The target was a DUF2691 domain-containing protein from Cytobacillus horneckiae, possibly a single domain of it: MISKAKYTLRLYGNEHFNDELSCLGWQLAKLLEGLKTVSEDYKWYVFDLYGTSEGGFNQYFLTNSNGLCEFFSIDTLIKSSKKIIQYETGVFVMFPKQAQLVMSFDEYPRTEEEEGMQIPKSIIEIRAFDFSYFEVYCNDEKFIKLILDYIKK

The starting design was a 71-residue minibinder: MAIKVRPLSPREREILFRIDGRRFTARVRESDDGRSVRITVRADDGDLSLAPFLIDFSYQRWLRRRNRRRR

Folding the sequences together gives this model.
Amino acid sequence: MISKAKYTLRLYGNEHFNDELSCLGWQLAKLLEGLKTVSEDYKWYVFDLYGTSEGGFNQYFLTNSNGLCEFFSIDTLIKSSKKIIQYETGVFVMFPKQAQLVMSFDEYPRTEEEEGMQIPKSIIEIRAFDFSYFEVYCNDEKFIKLILDYIKK
Amino acid sequence: MAIKVRPLSPREREILFRIDGRRFTARVRESDDGRSVRITVRADDGDLSLAPFLIDFSYQRWLRRRNRRRR
């Protein structure tokens, strides 16, 4: 079930990363760096991941015993993203660190869904679309400002 | 390998590839009924040794997107 987000940001390589290519692993890493200042209270989940890397995604995006790809720290997600060449699809979700996410496999978010946040209680959802752009959904404008201010440096 | 997807029409995409400094283009055209696809590859330097790989990559991408249509 998708809730409409108050704020949507679309990011292209040429407009925001001074690169003709989009959805590069380092680009997502740079986007996430902008969020480090608010990161202590949050963990991340990753779904629907496809793309190119040296080797395979499995070694950088491990599934836990509950079947979820969980990064307890944004720093480890940033590190993994720097190992990716380019994303074809992916859903990256910021979630309260103190909450537990319980989902069946058929409820997992997908990239090619309606705009908005697909997981109850999630704070930010980022999607990588078809080597072409990222989209960020959230309900607090401060996250948009943090991302944009950092990317421009 | 780095990739850029450029929509040309509802049934046609151009996929630009950059591999080790070399540039390739796959033209991907879906049939009118959506059941088949025609893929052609060209290389800026004329060396088509990677074409079978790039054709397969473009075909598998087309299959994945076809199977992922929104509900």

The site combined strand residues of the target (Y50, Q86, E88, T89) with loops carrying the aromatic F131 and the acidic E20, E112 and D130. The binder's first strand lay against Q86 and F131, while its helix presented a row of arginines to the largely acidic surface nearby. All structures and binding effects described here are model predictions, not experimental findings. Mutations always refer to the binder.

## Step 1: V5P

V5, in the first strand, rested against target F131. With proline there, predicted binding was much weaker, and no reliable pose emerged. Proline lacks a backbone NH and fits poorly within a strand, so it probably disrupted this binding edge.

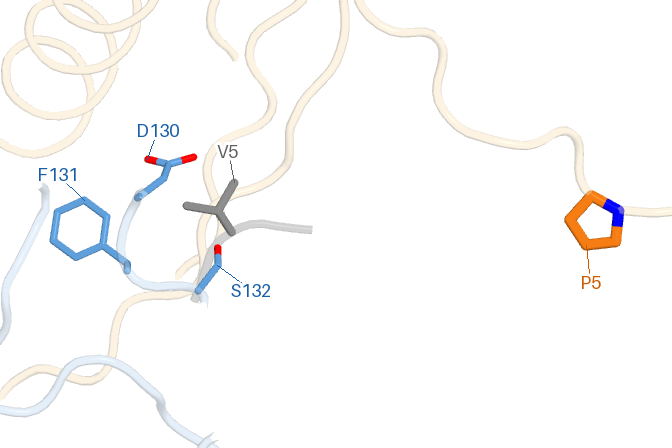
V5P, laid onto the earlier pose near target D130, F131 and S132, with the old side chain gray, the new one orange and target residues blue. Each close-up shows one of several predicted models, with close polar atoms joined by dashes; a bond that most other predictions lack is treated as absent in the text.

## Step 2: R68Y+R70Y

In the helix, R68 formed a salt bridge with target D48 and hydrogen-bonded to T89, while R70 had no steady partner. Predicted affinity was essentially unchanged. The pose shifted, Y68 settled against target E112 and Y70 remained free, suggesting that R68's polar contacts were replaceable.

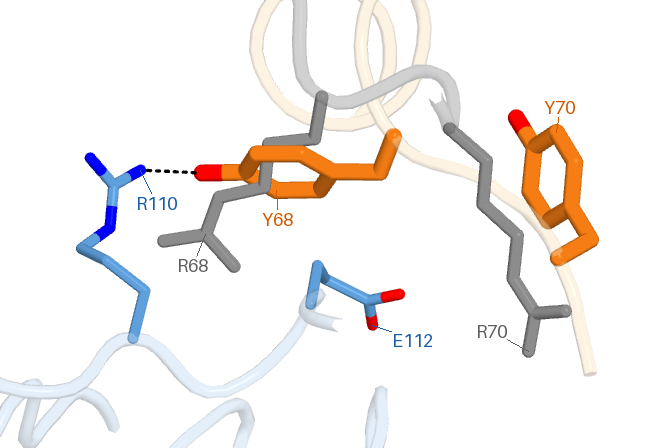
R68Y+R70Y near target R110 and E112, with the old binder laid onto the new pose.

## Step 3: R68E

This mutation reversed the charge of the arginine that reached target D48 and T89. The modelled interface was about as good as before. E68 lay against target E112 and close to the like-charged D48. Tolerating even this implied that position 68 contributed little.

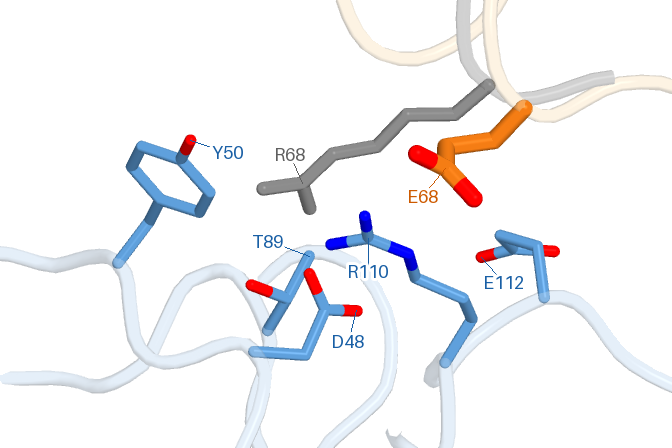
R68E with target D48, Y50, T89, R110 and E112.

## Step 4: R64T+R68K

R64 leaned on target Y50, hydrogen-bonded to it and paired with E88; R68 again gave up D48 and T89. Predicted binding held level. T64 found no partner, but K68 took over the salt bridge to E88, perhaps compensating. The pose also shifted, with V5 replacing I3 as the backbone partner of target Q86.

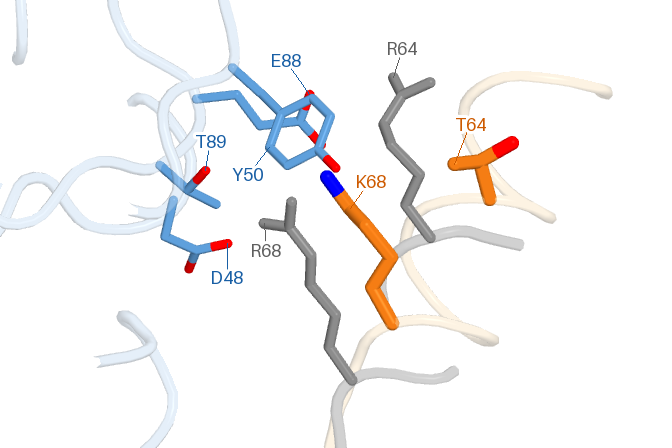
R64T+R68K with target D48, Y50, E88 and T89.

## Step 5: R70K

R70, near the helix end, made no lasting target contact. Lysine was expected to leave affinity much the same. It only grazed target E113, as befits a conservative change at the margin.

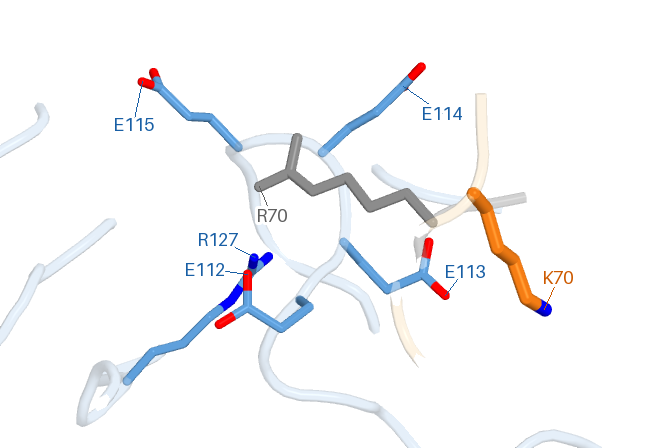
R70K with target E112, E113, E114, E115 and R127.

## Step 6: I3K+R65Y

I3 touched target F131 and made a backbone hydrogen bond to Q86, while R65 formed salt bridges with E112 and D130. The modelled interface deteriorated sharply, leaving no dependable pose. A charge beside the phenyl ring or the loss of a cation facing the acids could each be responsible.

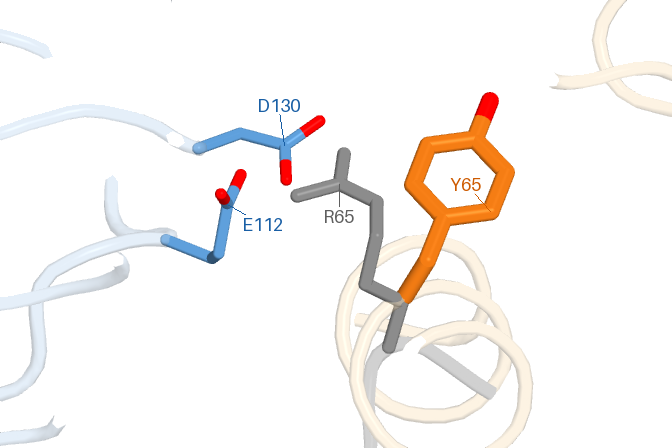
R65Y near target E112 and D130, with the variant laid onto the earlier pose.

## Step 7: R65T+R70M

R65, the partner of target E112 and D130, was changed together with the uninvolved R70. Predicted affinity was lower, and the binder could not be placed with confidence. Since position 70 had tolerated other residues, R65T was the likelier cause, though it was not isolated.

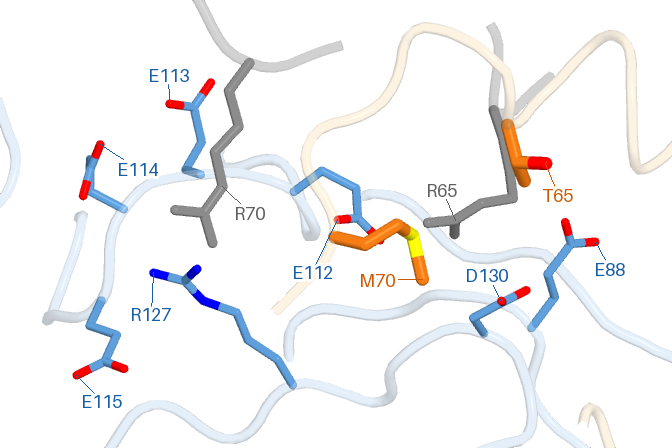
R65T+R70M with target E88, E112, E113, E114, E115, R127 and D130.

## Step 8: K4R+R70K

K4 lightly brushed target E20 and L21, and R70 had no regular contact. Predicted binding barely moved. R4 brushed the same residues and K70 stayed free. The terminal R71 reached target F129 and E135, apparently to no net benefit.

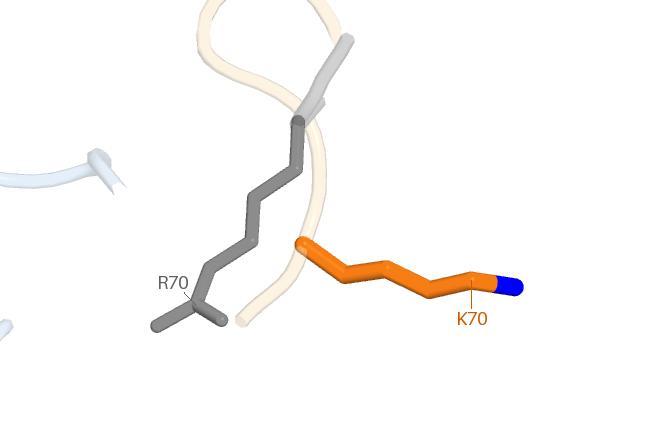
R70K, with the old binder laid onto the new pose and no target residue near enough to draw.

## Step 9: V5A

Alanine replaced the valine lying against target F131. This was expected to reduce affinity, and the pose became uncertain. A methyl group probably covered too little of the ring, and alanine also favors strands less than valine does.

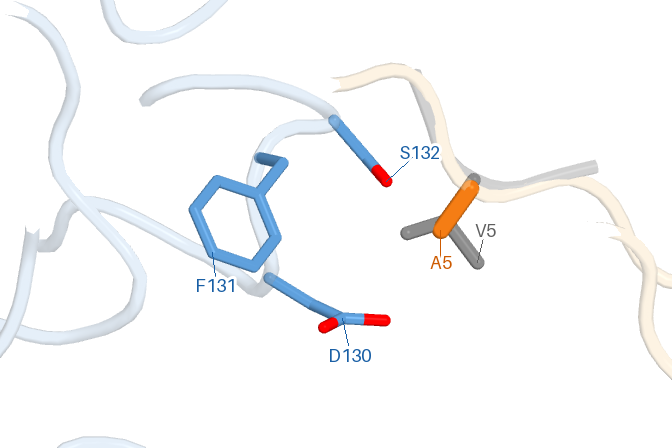
V5A with target D130, F131 and S132.

## Step 10: R61Y

The helix residue R61 formed a salt bridge with target D130. With tyrosine, the modelled interface improved, and this became the best design so far. Y61 nestled against target E88, D130 and F131 and hydrogen-bonded to D130. Its ring probably added buried surface while keeping a polar link to the aspartate. Binder R13 now also paired with D130, and R68 turned from D48 toward E88 and E112.

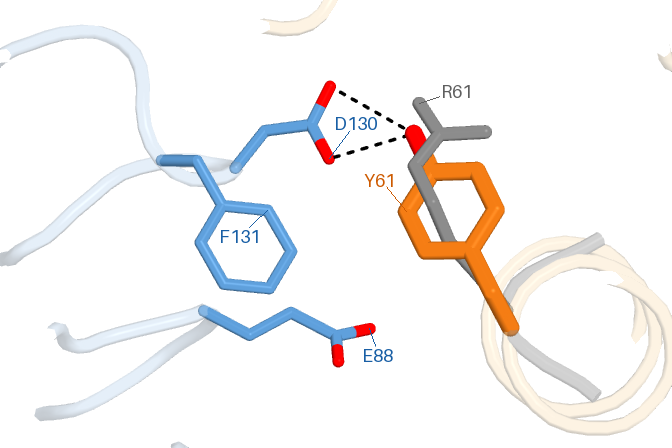
R61Y with target E88, D130 and F131.

## Step 11: M1I+P7V

On the R61Y background, M1 only skimmed target T52 and I85, and P7, in the first strand, had no steady contact. Predicted affinity was higher, so both mutations were carried forward in the new best design so far.

V7 rested on target S132, while I1 lightly touched S53 and E54. The strand shifted: I3 left target Q86 and F131 to bond through its backbone to T52, V5 bonded to Q86, and K4 met L21. Removing proline plausibly made a more regular strand, but neither mutation was tested alone, and a similar shift in step 4 had brought no gain.

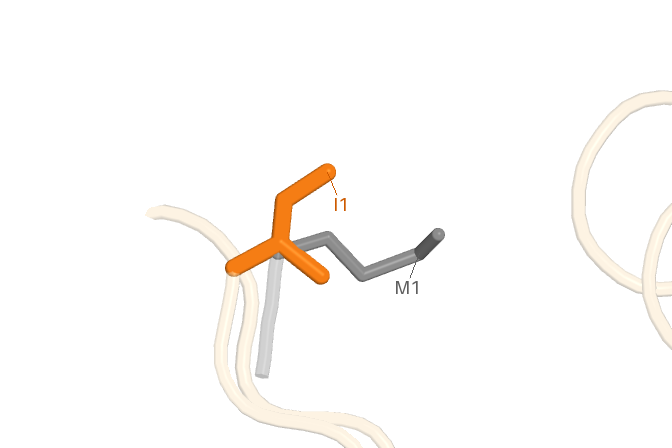
M1I, with the old binder laid onto the new pose and no target residue within drawing range.

## Step 12: I3L+R65N

I3 now sat against target T52, and R65 lay along D130 in a salt bridge. Predicted binding was far weaker. L3 kept the T52 contacts, but N65 only grazed target E88 and F131, and Y61 lost its hold on E88 and D130. The short, neutral asparagine may have left that region unsupported, although leucine could also have contributed.

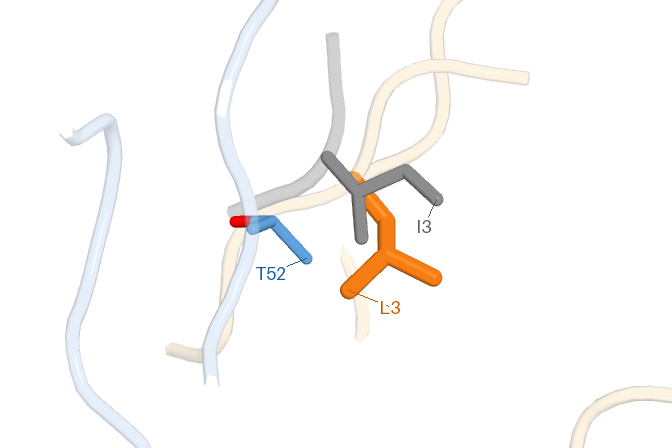
I3L with target T52.

## Step 13: V5I+V7P

V5 touched target F131 and bonded to Q86, while V7 contacted S132. The modelled interface deteriorated. I5 met target D130 and F131, P7 lost S132, and I3 slid back to Q86 and F131. This return toward the starting arrangement fitted the idea that proline at position 7 hindered the strand, with V5I a possible contributor.

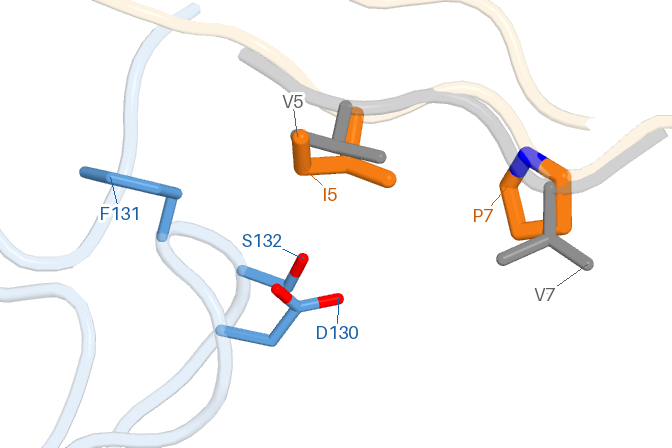
V5I+V7P near target D130, F131 and S132, with the old binder laid onto the new pose.

## Step 14: R18I

R18, in the second strand, had lost its salt bridge to target E20 in step 11 and now had no stable partner. Predicted affinity fell steeply with isoleucine. I18 made no contact either, yet Y61 came away from target E88 and D130. The local contacts did not explain this; an indirect effect on the binder's sheet or charge was possible.

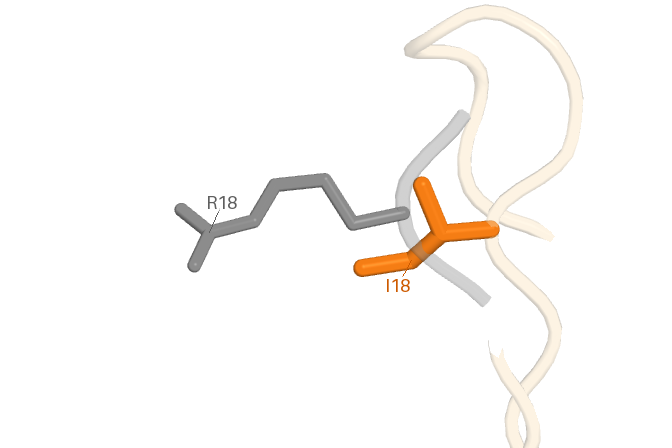
R18I, with no target residue close enough to draw.

## Step 15: A2L+E14L

A2 made glancing contact with target E54 and I85, and E14, in the second strand, made none. The pair was expected to reduce affinity greatly. L2 pressed against E54 and I85 and L14 stayed free, but Y61 again lost target E88 and D130. The added bulk may have displaced the binder, though the two effects could not be separated.

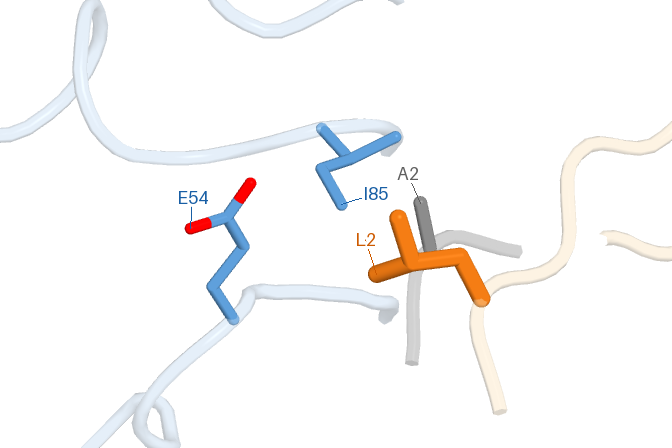
A2L with target E54 and I85.

## Step 16: L16D+D44E

Neither L16, in the second strand, nor the loop residue D44 consistently touched the target. Predicted binding was about the same, and the previous design was kept. The new residues also stayed clear of the target, which probably explained the tolerance, while R64 regained a hydrogen bond to target Y50.

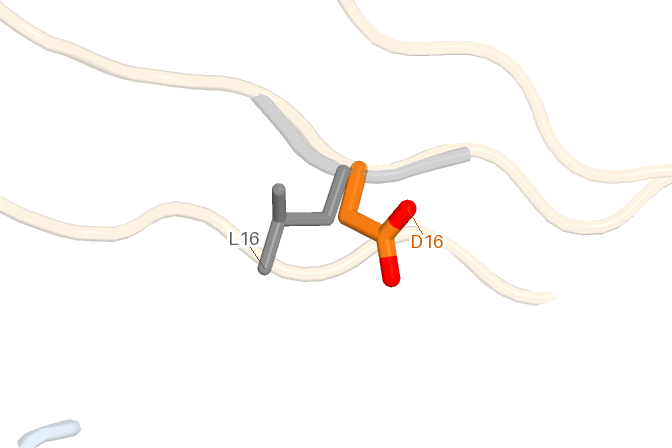
L16D, with no target residue near enough to show.

## Step 17: I3L+V5I

I3 and V5 held the strand through backbone bonds to target T52 and Q86, and lay against T52 and F131 respectively. The modelled interface deteriorated severely. I5 kept its contacts, but L3 lost the backbone bond, and Y61 disengaged from target E88 and D130. Side-chain shape, beyond simple hydrophobicity, seemed to matter along this strand.

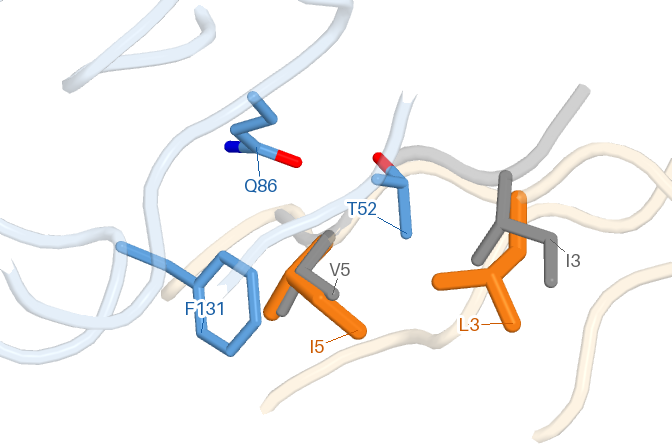
I3L+V5I with target T52, Q86 and F131.

## Step 18: R6E+R13P

R6 paired with target E20 and leaned on L21, while R13 paired with D130. Predicted affinity was lower. E6 only skimmed L21, P13 made no contact, and V7 left target S132. Binder R18 picked up E20 and L21, evidently without making up the loss. The missing salt bridges and a proline in the second strand were both plausible causes.

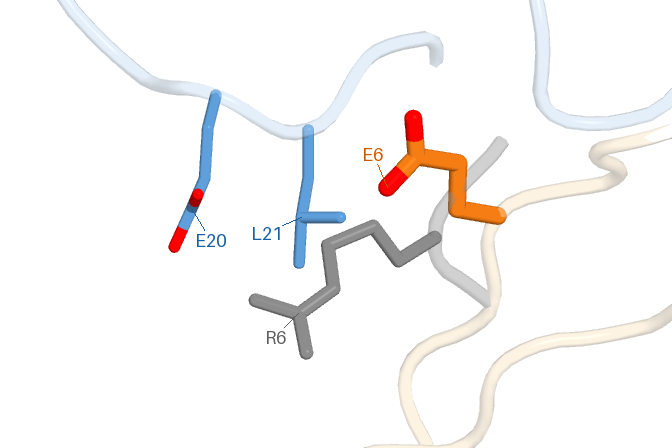
R6E with target E20 and L21.

## The final design

The overall best was the step 11 design, M1I+P7V+R61Y, with a confidently modelled interface and much stronger predicted binding than the start: IAIKVRVLSPREREILFRIDGRRFTARVRESDDGRSVRITVRADDGDLSLAPFLIDFSYQYWLRRRNRRRR

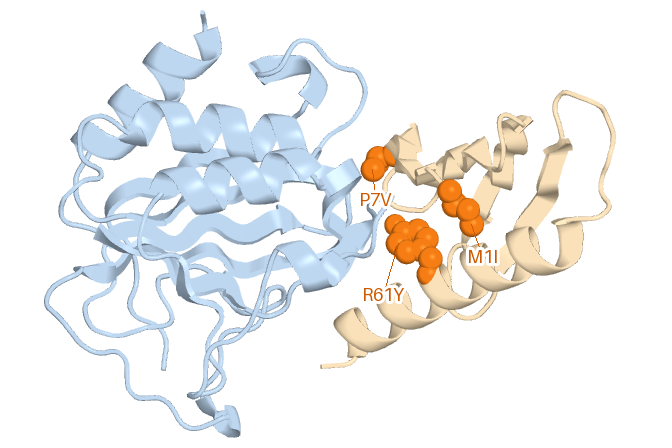
The whole final complex, with the target pale blue, the binder pale orange and side chains that differ from the start as orange spheres.

The predictions favored a proline-free first strand making backbone hydrogen bonds to target T52 and Q86. Its preferred side chains were compact and β-branched: I3 against T52, V5 against F131 and V7 against S132. Proline or alanine at position 5 was unfavorable, as was every combination containing leucine at 3 or isoleucine at 5.

On the helix, the predictions favored tyrosine at 61, lying against target E88, D130 and F131 and hydrogen-bonding to D130. Its contacts with E88 and D130 vanished in every large predicted loss after step 11. Arginines facing the target's acids also appeared worth keeping, R65 and R13 at D130 and R6 at E20, though these were only changed in pairs. R18 mattered despite having no steady contact. Positions 68 and 70 tolerated varied residues in the starting design, so the predictions pointed to preserving the strand pairing and the fit around Y61 ahead of adding contacts at the helix tip.